Q: What is the target, and what is its site like?

A: It is a histidine kinase from Komagataeibacter, possibly just one domain. The site is mostly helical, with several arginines among polar, acidic and nonpolar residues. All structures and binding effects here are computed, and none is measured.

Q: The target sequence is: MLSDNVNATPLPHHNRMIFMTSPARDSADTTDDRLRRHIHDIRGHLSPAMLRADSLALSRDERTRQAARDILAALDAATGELSAMRQLLAARKS

The starting minibinder, our first reference, is: MTVEEHLERAERRYDRFLRGARRVLAEASDRDEGTRRQLVRRIRRRYARQQRRNAEEYADVLAQ

Predicted complex (target, then binder):
Amino acid sequence: MLSDNVNATPLPHHNRMIFMTSPARDSADTTDDRLRRHIHDIRGHLSPAMLRADSLALSRDERTRQAARDILAALDAATGELSAMRQLLAARKS
Amino acid sequence: MTVEEHLERAERRYDRFLRGARRVLAEASDRDEGTRRQLVRRIRRRYARQQRRNAEEYADVLAQ
């Protein structure tokens, strides 16, 4: 029951949930799941920031609008990097 | 259900939520900034509730 990460908390390290057969520990698989959780959690932090910047991008003040657009561009780039990381993890699994 | 499958479903829920929330904010463009900030706060509270529900489901997946 690790229901962490509603707010910024990284996924804890200690989770090994397989007790079937051969290696009770498969570090690569466990590490990949932790990375998937980190990717998900970081994206979850970016979404509220994008919403706040969207609101600022509708400001009547041009300096505020430009800053909001810059922030949104950075958030979009970060989201793209997270998507690329997820695809690399998917390629490792296959 | 695997951890990967659960996280993919959660991501799709977040994508739909974010897209709809951004549309609602854009439709409020004629409102003053304070009104838009209140709307953002309501949207963020709903988002946090969804995150908690997803975290509970994740814990259930790990307990399998």
């Amino acid at each position: 029951m690790l229901s962490d990460n509603v707010n910024a908390t990284p996924l804890p390290h200690h989770n090994r949930m397989i007790f079937m057969t051969s290696p009770a520990r498969d570090s690569a698989d466990t590490t990949d799941d932790r990375l998937r959780r980190h990717i998900h959690d970081i994206r979850g932090h970016l979404s509220p920031a994008m919403l706040r910047a969207d609101s600022l991008a509708l400001s009547r003040d041009e300096r505020t609008r430009q800053a909001a657009r810059d922030i949104l561009a950075a958030l979009d780039a970060a989201t793209g990097e997270l998507s690329a990381m997820r695809q690399l993890l998917a390629a490792r699994k296959s | 259900m695997t951890v990967e499958e659960h996280l993919e479903r959660a991501e799709r829920r977040y994508d739909r939520f974010l897209r709809g929330a951004r549309r609602v904010l854009a439709e409020a463009s004629d409102r003053d900034e304070g009104t838009r900030r209140q709307l953002v706060r309501r949207i963020r509270r709903r988002y946090a509730r969804q995150q908690r529900r997803n975290a509970e489901e994740y814990a259930d997946v790990l307990a399998q």

What happens on changing binder alanine 10 to leucine, isoleucine 43 to tryptophan and alanine 55 to arginine?

A: Ala10, in helix 1, grazes target His40. In helix 2, Ile43 grazes target Leu51 and Ala55 has no lasting contact. The variant is predicted to be very damaging and cannot be placed reliably. Added bulk may crowd the interface, but no single change can be blamed.

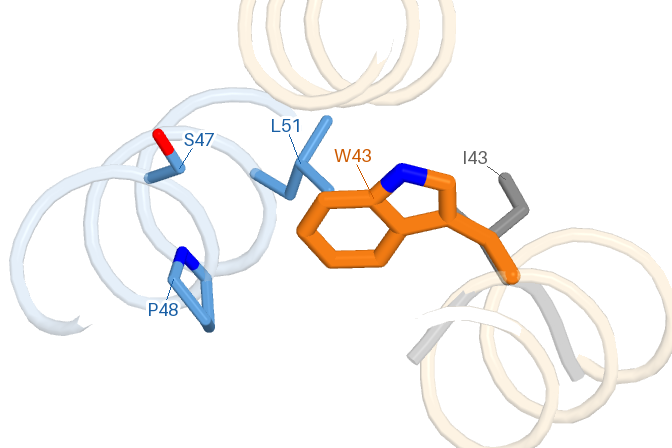
Isoleucine 43 to tryptophan, overlaid on the reference pose, with the old side chain gray, the new orange, and target Ser47, Pro48 and Leu51 blue. In every panel, a dashed line is a polar contact in that particular model; the text counts only contacts that most of the models share.

Q: What about binder aspartate 15, leucine 25 and tyrosine 58 all to tryptophan?

A: Asp15 forms a salt bridge with target Arg43, Leu25 brushes target Leu51, Asp54 and Leu58, and Tyr58 rests against target Arg37. Predicted binding is greatly reduced, with no dependable pose. The lost charge or the large rings could be responsible.

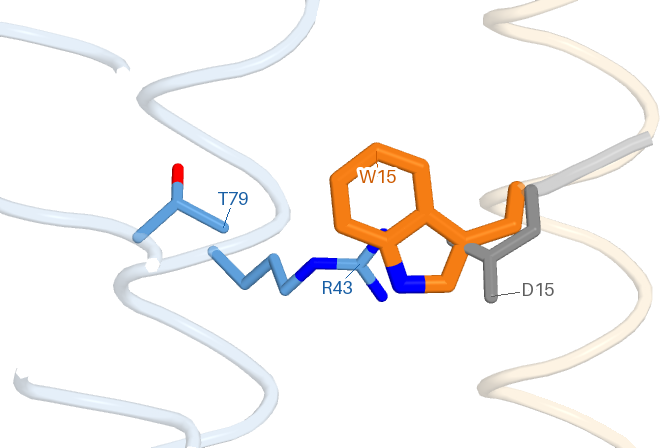
Aspartate 15 to tryptophan, overlaid on the reference pose near target Arg43 and Thr79.

Q: And binder leucine 18 to asparagine?

A: Leu18, in helix 1, lies against target Ser47 and Leu51. Predicted affinity is lower, and the binder's placement becomes uncertain. In this background, nothing seems to compensate for the lost nonpolar contact.

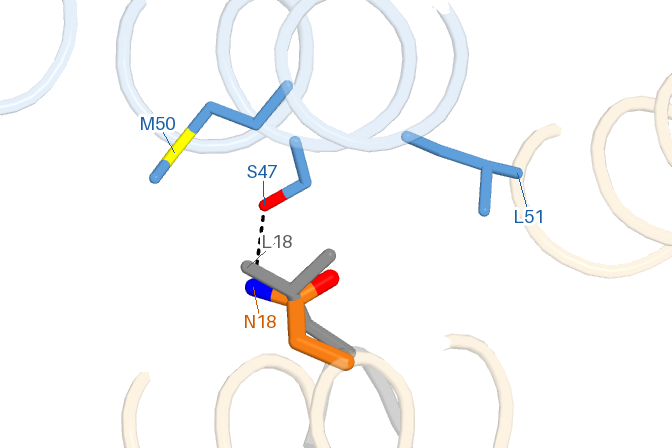
Leucine 18 to asparagine, with target Ser47, Met50 and Leu51.

Q: How does binder arginine 44 to glutamate fare?

A: Arg44, in helix 2, sits near the likewise positive target Arg52. Predicted binding is essentially unchanged, so the reference stays. Glu44 forms a salt bridge with that arginine and binder Ile43 settles against target Leu51, yet these contacts bring no clear gain.

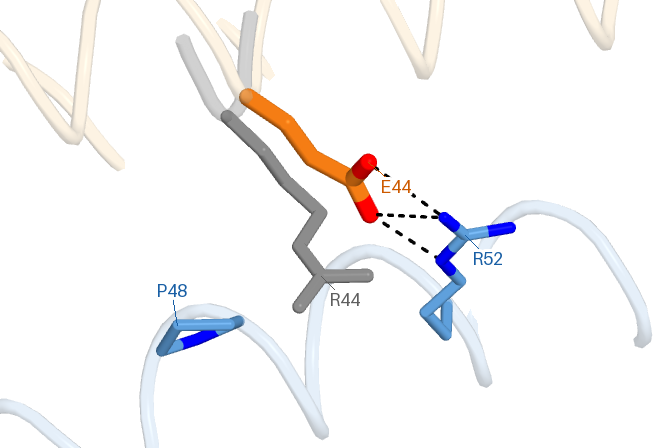
Arginine 44 to glutamate, with target Pro48 and Arg52.

Q: Suppose leucine 18 to asparagine and arginine 44 to glutamate come together with binder tyrosine 47 to tryptophan?

A: Leu18 and Arg44 start as just described. Tyr47, in helix 2, covers target Gly44, Ser47 and Pro48 and hydrogen-bonds to the glycine's backbone. The combination is predicted to be advantageous and becomes the reference.

Trp47 covers the same patch without that bond, Asn18 hydrogen-bonds to target Ser47, and Glu44 pairs with target Arg52. Binder Tyr14 gains a hydrogen bond to target His40 and contact with target Arg43 and Gly44. A broad ring may suit the surface that glycine leaves open, but tryptophan is not tested alone, so the credit belongs to the combination.

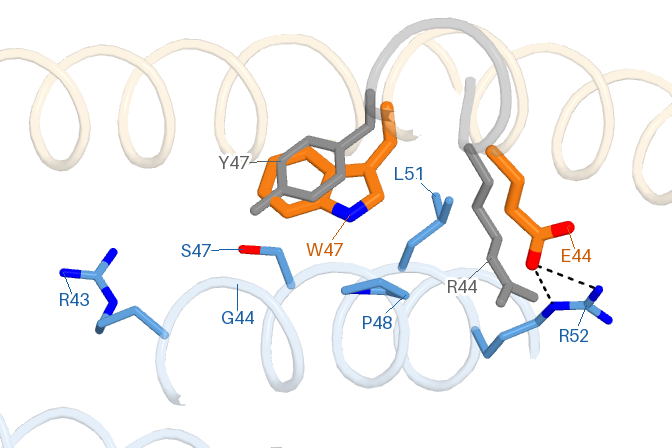
Tyrosine 47 to tryptophan and arginine 44 to glutamate, with target Gly44, Ser47, Pro48 and Arg52.

Q: What of binder glutamate 4 to alanine, tyrosine 14 to tryptophan and valine 40 to isoleucine?

A: Glu4 makes salt bridges with target Arg36 and Lys93, Tyr14 has the contacts just gained, and Val40 meets target Leu51 and Arg52. This variant is far inferior by the score and has no trustworthy pose. Removing the acid or enlarging two interface residues could explain it.

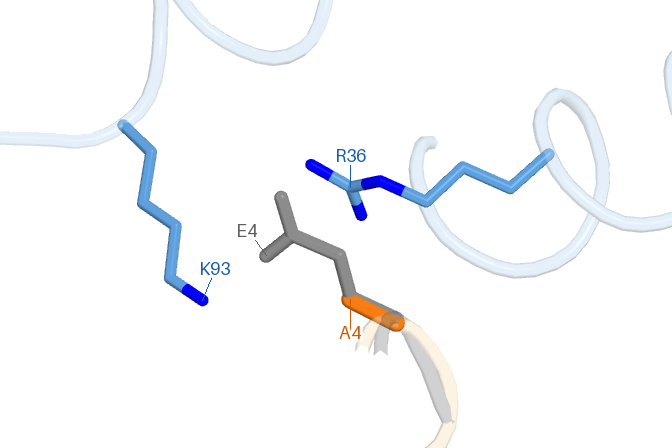
Glutamate 4 to alanine, overlaid on the reference pose near target Arg36 and Lys93.

Q: And binder tyrosine 58 to leucine?

A: Tyr58, late in helix 2, leans on target Arg37. Predicted binding is reduced. Leucine hardly reaches that arginine, and binder Val3 loses contact with target Asp33, suggesting that the ring helps seat this end of the binder.

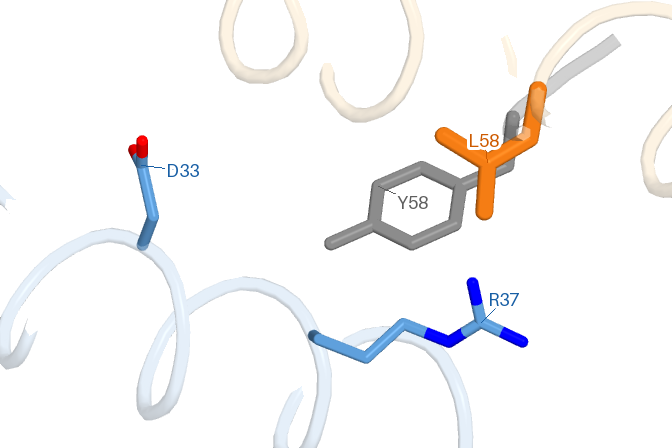
Tyrosine 58 to leucine, with target Asp33 and Arg37.

Q: What does binder threonine 35 to serine do?

A: Thr35, in helix 2, has no persistent target contact. The change is predicted to be tolerated, but is not kept. Serine also stays clear of the target, probably explaining the similar result.

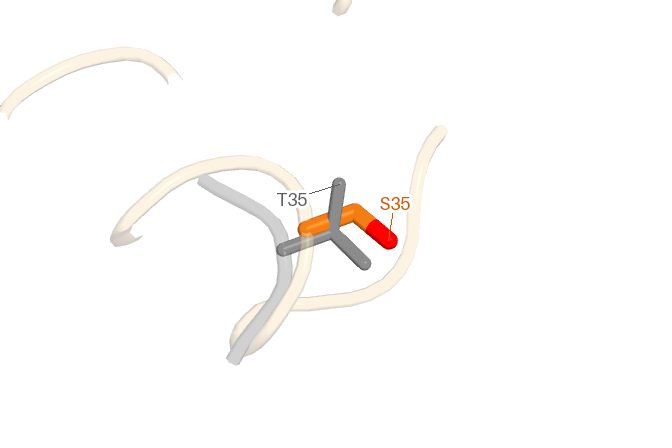
Threonine 35 to serine, with no target residue close enough to draw.

Q: How about binder glutamine 51 to isoleucine?

A: Gln51, in helix 2, also lacks a stable target contact. Predicted affinity is much lower. Isoleucine makes none either, while binder Tyr14 loses its contact with target Arg43. Direct contacts do not explain so large a loss, which may be indirect.

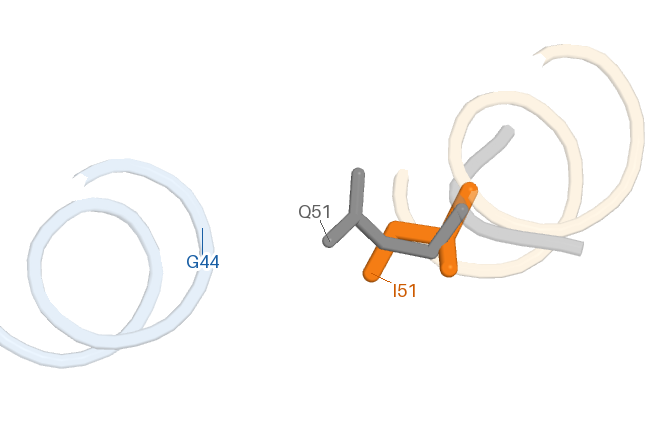
Glutamine 51 to isoleucine, with target Gly44.

Q: And binder leucine 25 to threonine?

A: In this reference, Leu25 of helix 1 nestles against target Leu51, Asp54 and Ser55. The change is predicted to be damaging. Threonine retains only the Asp54 contact, probably being too short and polar to fill the space.

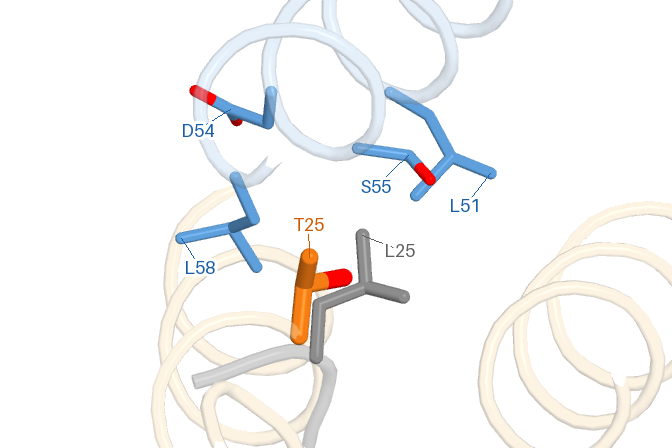
Leucine 25 to threonine, with target Leu51, Asp54, Ser55 and Leu58.

Q: What happens with binder glutamate 44 to aspartate?

A: Glu44 pairs with target Arg52. Predicted binding is improved, making this the reference. Asp44 keeps the salt bridge, while binder Val40 no longer touches that arginine. The shorter acid may hold the pair with less flexibility, though the contacts do not settle the reason.

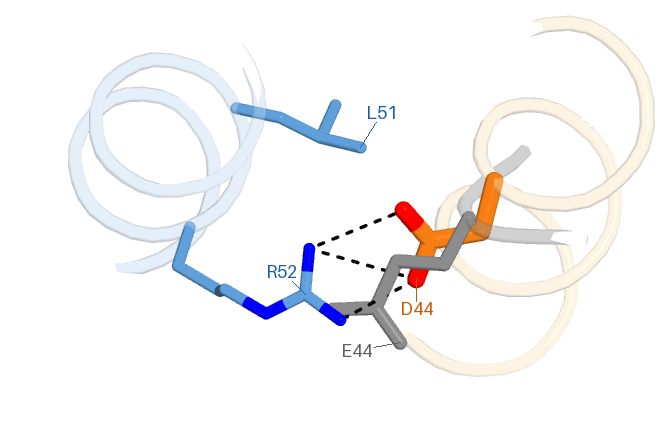
Glutamate 44 to aspartate, with target Leu51 and Arg52.

Q: What about binder alanine 21 to glycine?

A: Ala21, in helix 1, only skims target Leu51. Predicted binding is sharply reduced. Glycine skims it too, and binder Glu11 gains a hydrogen bond to target His40, so contacts do not explain the drop. Glycine's flexibility may destabilize the helix.

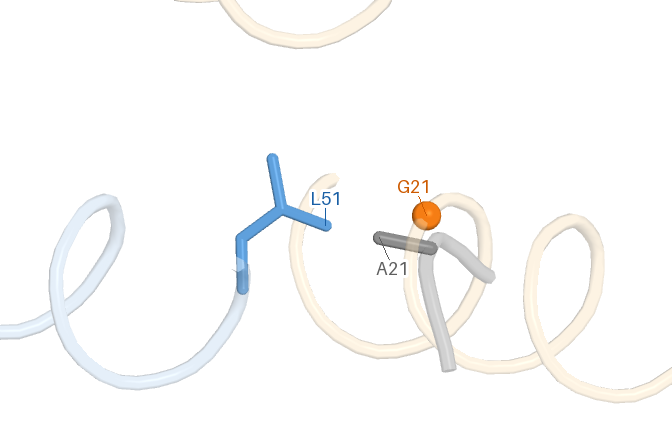
Alanine 21 to glycine, with target Leu51.

Q: And binder glutamate 4 to aspartate, tyrosine 14 to isoleucine and aspartate 15 to glutamate?

A: Along helix 1, Glu4 pairs with target Arg36 and Lys93, Tyr14 engages target His40, Arg43 and Gly44, and Asp15 pairs with target Arg43. By the score, the variant is inferior. Both acids keep their salt bridges, but Asp4 lies near the negative target Asp33, and Ile14 loses the hydrogen bond and makes only glancing contacts. Either repulsion or the missing ring could contribute.

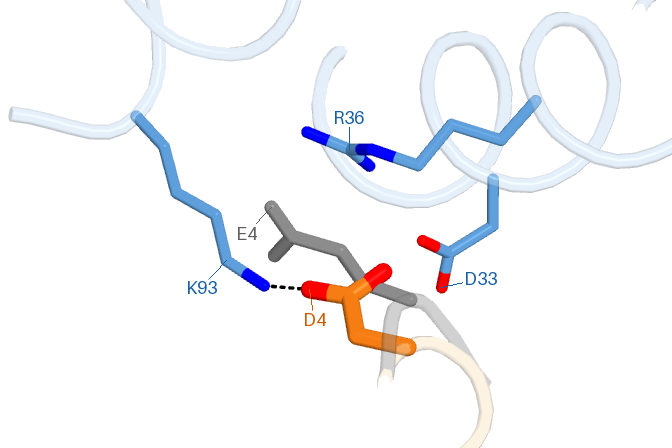
Glutamate 4 to aspartate, with target Asp33, Arg36 and Lys93.

Q: How does binder threonine 35 to serine fare in the current reference?

A: Thr35 still has no regular partner on the target. Predicted affinity is about the same, and serine likewise finds no partner. Threonine stays.

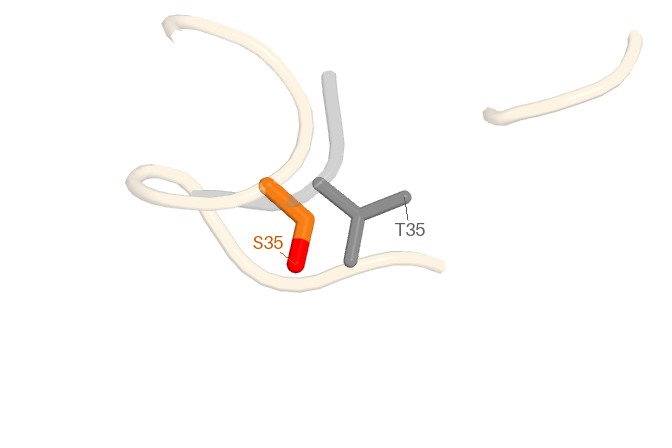
Threonine 35 to serine, with no target residue within drawing range.

Q: What of binder glutamate 11 to aspartate?

A: Glu11, in helix 1, lies against target Arg43 and Arg86, forming salt bridges with both. The variant is superior by the score and becomes the reference. Asp11 keeps both bridges, gives up close packing with Arg86 and hydrogen-bonds to target His40. The shorter chain may position its charge better among these residues.

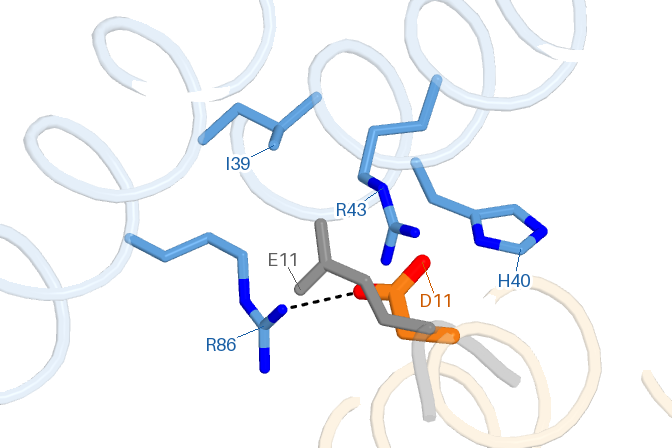
Glutamate 11 to aspartate, with target Ile39, His40, Arg43 and Arg86.

Q: And binder arginine 36 to phenylalanine?

A: The binder's Arg36, in helix 2, rests on target Leu58. This is predicted to be highly damaging. Phe36 touches target Ser55 and Leu58, but the binder shifts: its Leu25 leaves target Asp54 and Ser55, and its Val40 leaves target Leu51. The rigid ring apparently gains contact at its neighbors' expense.

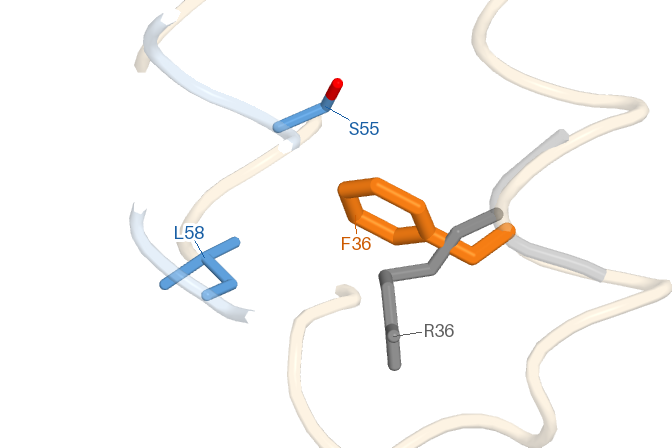
Arginine 36 to phenylalanine near target Ser55 and Leu58, with the old binder overlaid on the new pose.

Q: Which design is best overall?

A: The one carrying Asp11, Asn18, Asp44 and Trp47. Its predicted binding is greatly improved over the start, and its interface is modelled with confidence. Its sequence is: MTVEEHLERADRRYDRFNRGARRVLAEASDRDEGTRRQLVRRIDRRWARQQRRNAEEYADVLAQ

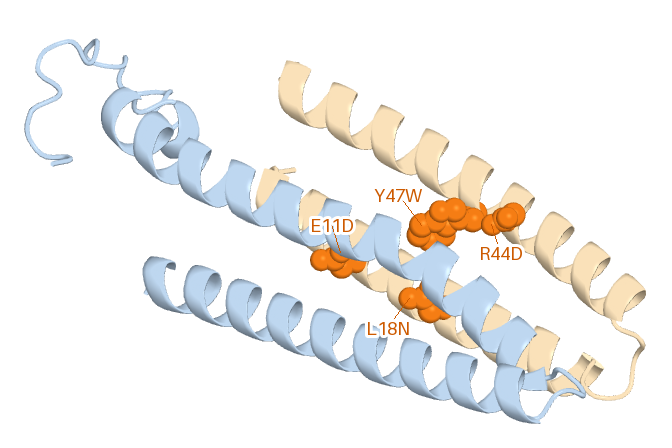
The final complex, with the target pale blue, the binder pale orange and side chains that differ from the start as orange spheres.

Q: What does this target want from a binder?

A: The predictions favor acids facing its positive residues: binder Glu4 at target Arg36 and Lys93, Asp11 at target Arg43 and Arg86, Asp15 at target Arg43, and Asp44 at target Arg52. Length matters too, with aspartate preferred over glutamate at binder positions 11 and 44.

They also favor aromatic rings, with binder Tyr14 at target His40, Tyr58 at target Arg37, and Trp47 over target Gly44, Ser47 and Pro48. Binder Asn18 supplies a hydrogen bond to target Ser47, but is favored only alongside Trp47 and an acid at position 44. Around target Leu51, the modelled interface uses the binder's aliphatic Leu25, Val40 and Ile43.

They disfavor introducing several bulky side chains at once, as well as threonine at binder position 25, leucine at 58 and phenylalanine at 36. They also favor keeping binder Ala21 and Gln51, since a residue with little target contact is not necessarily free to change.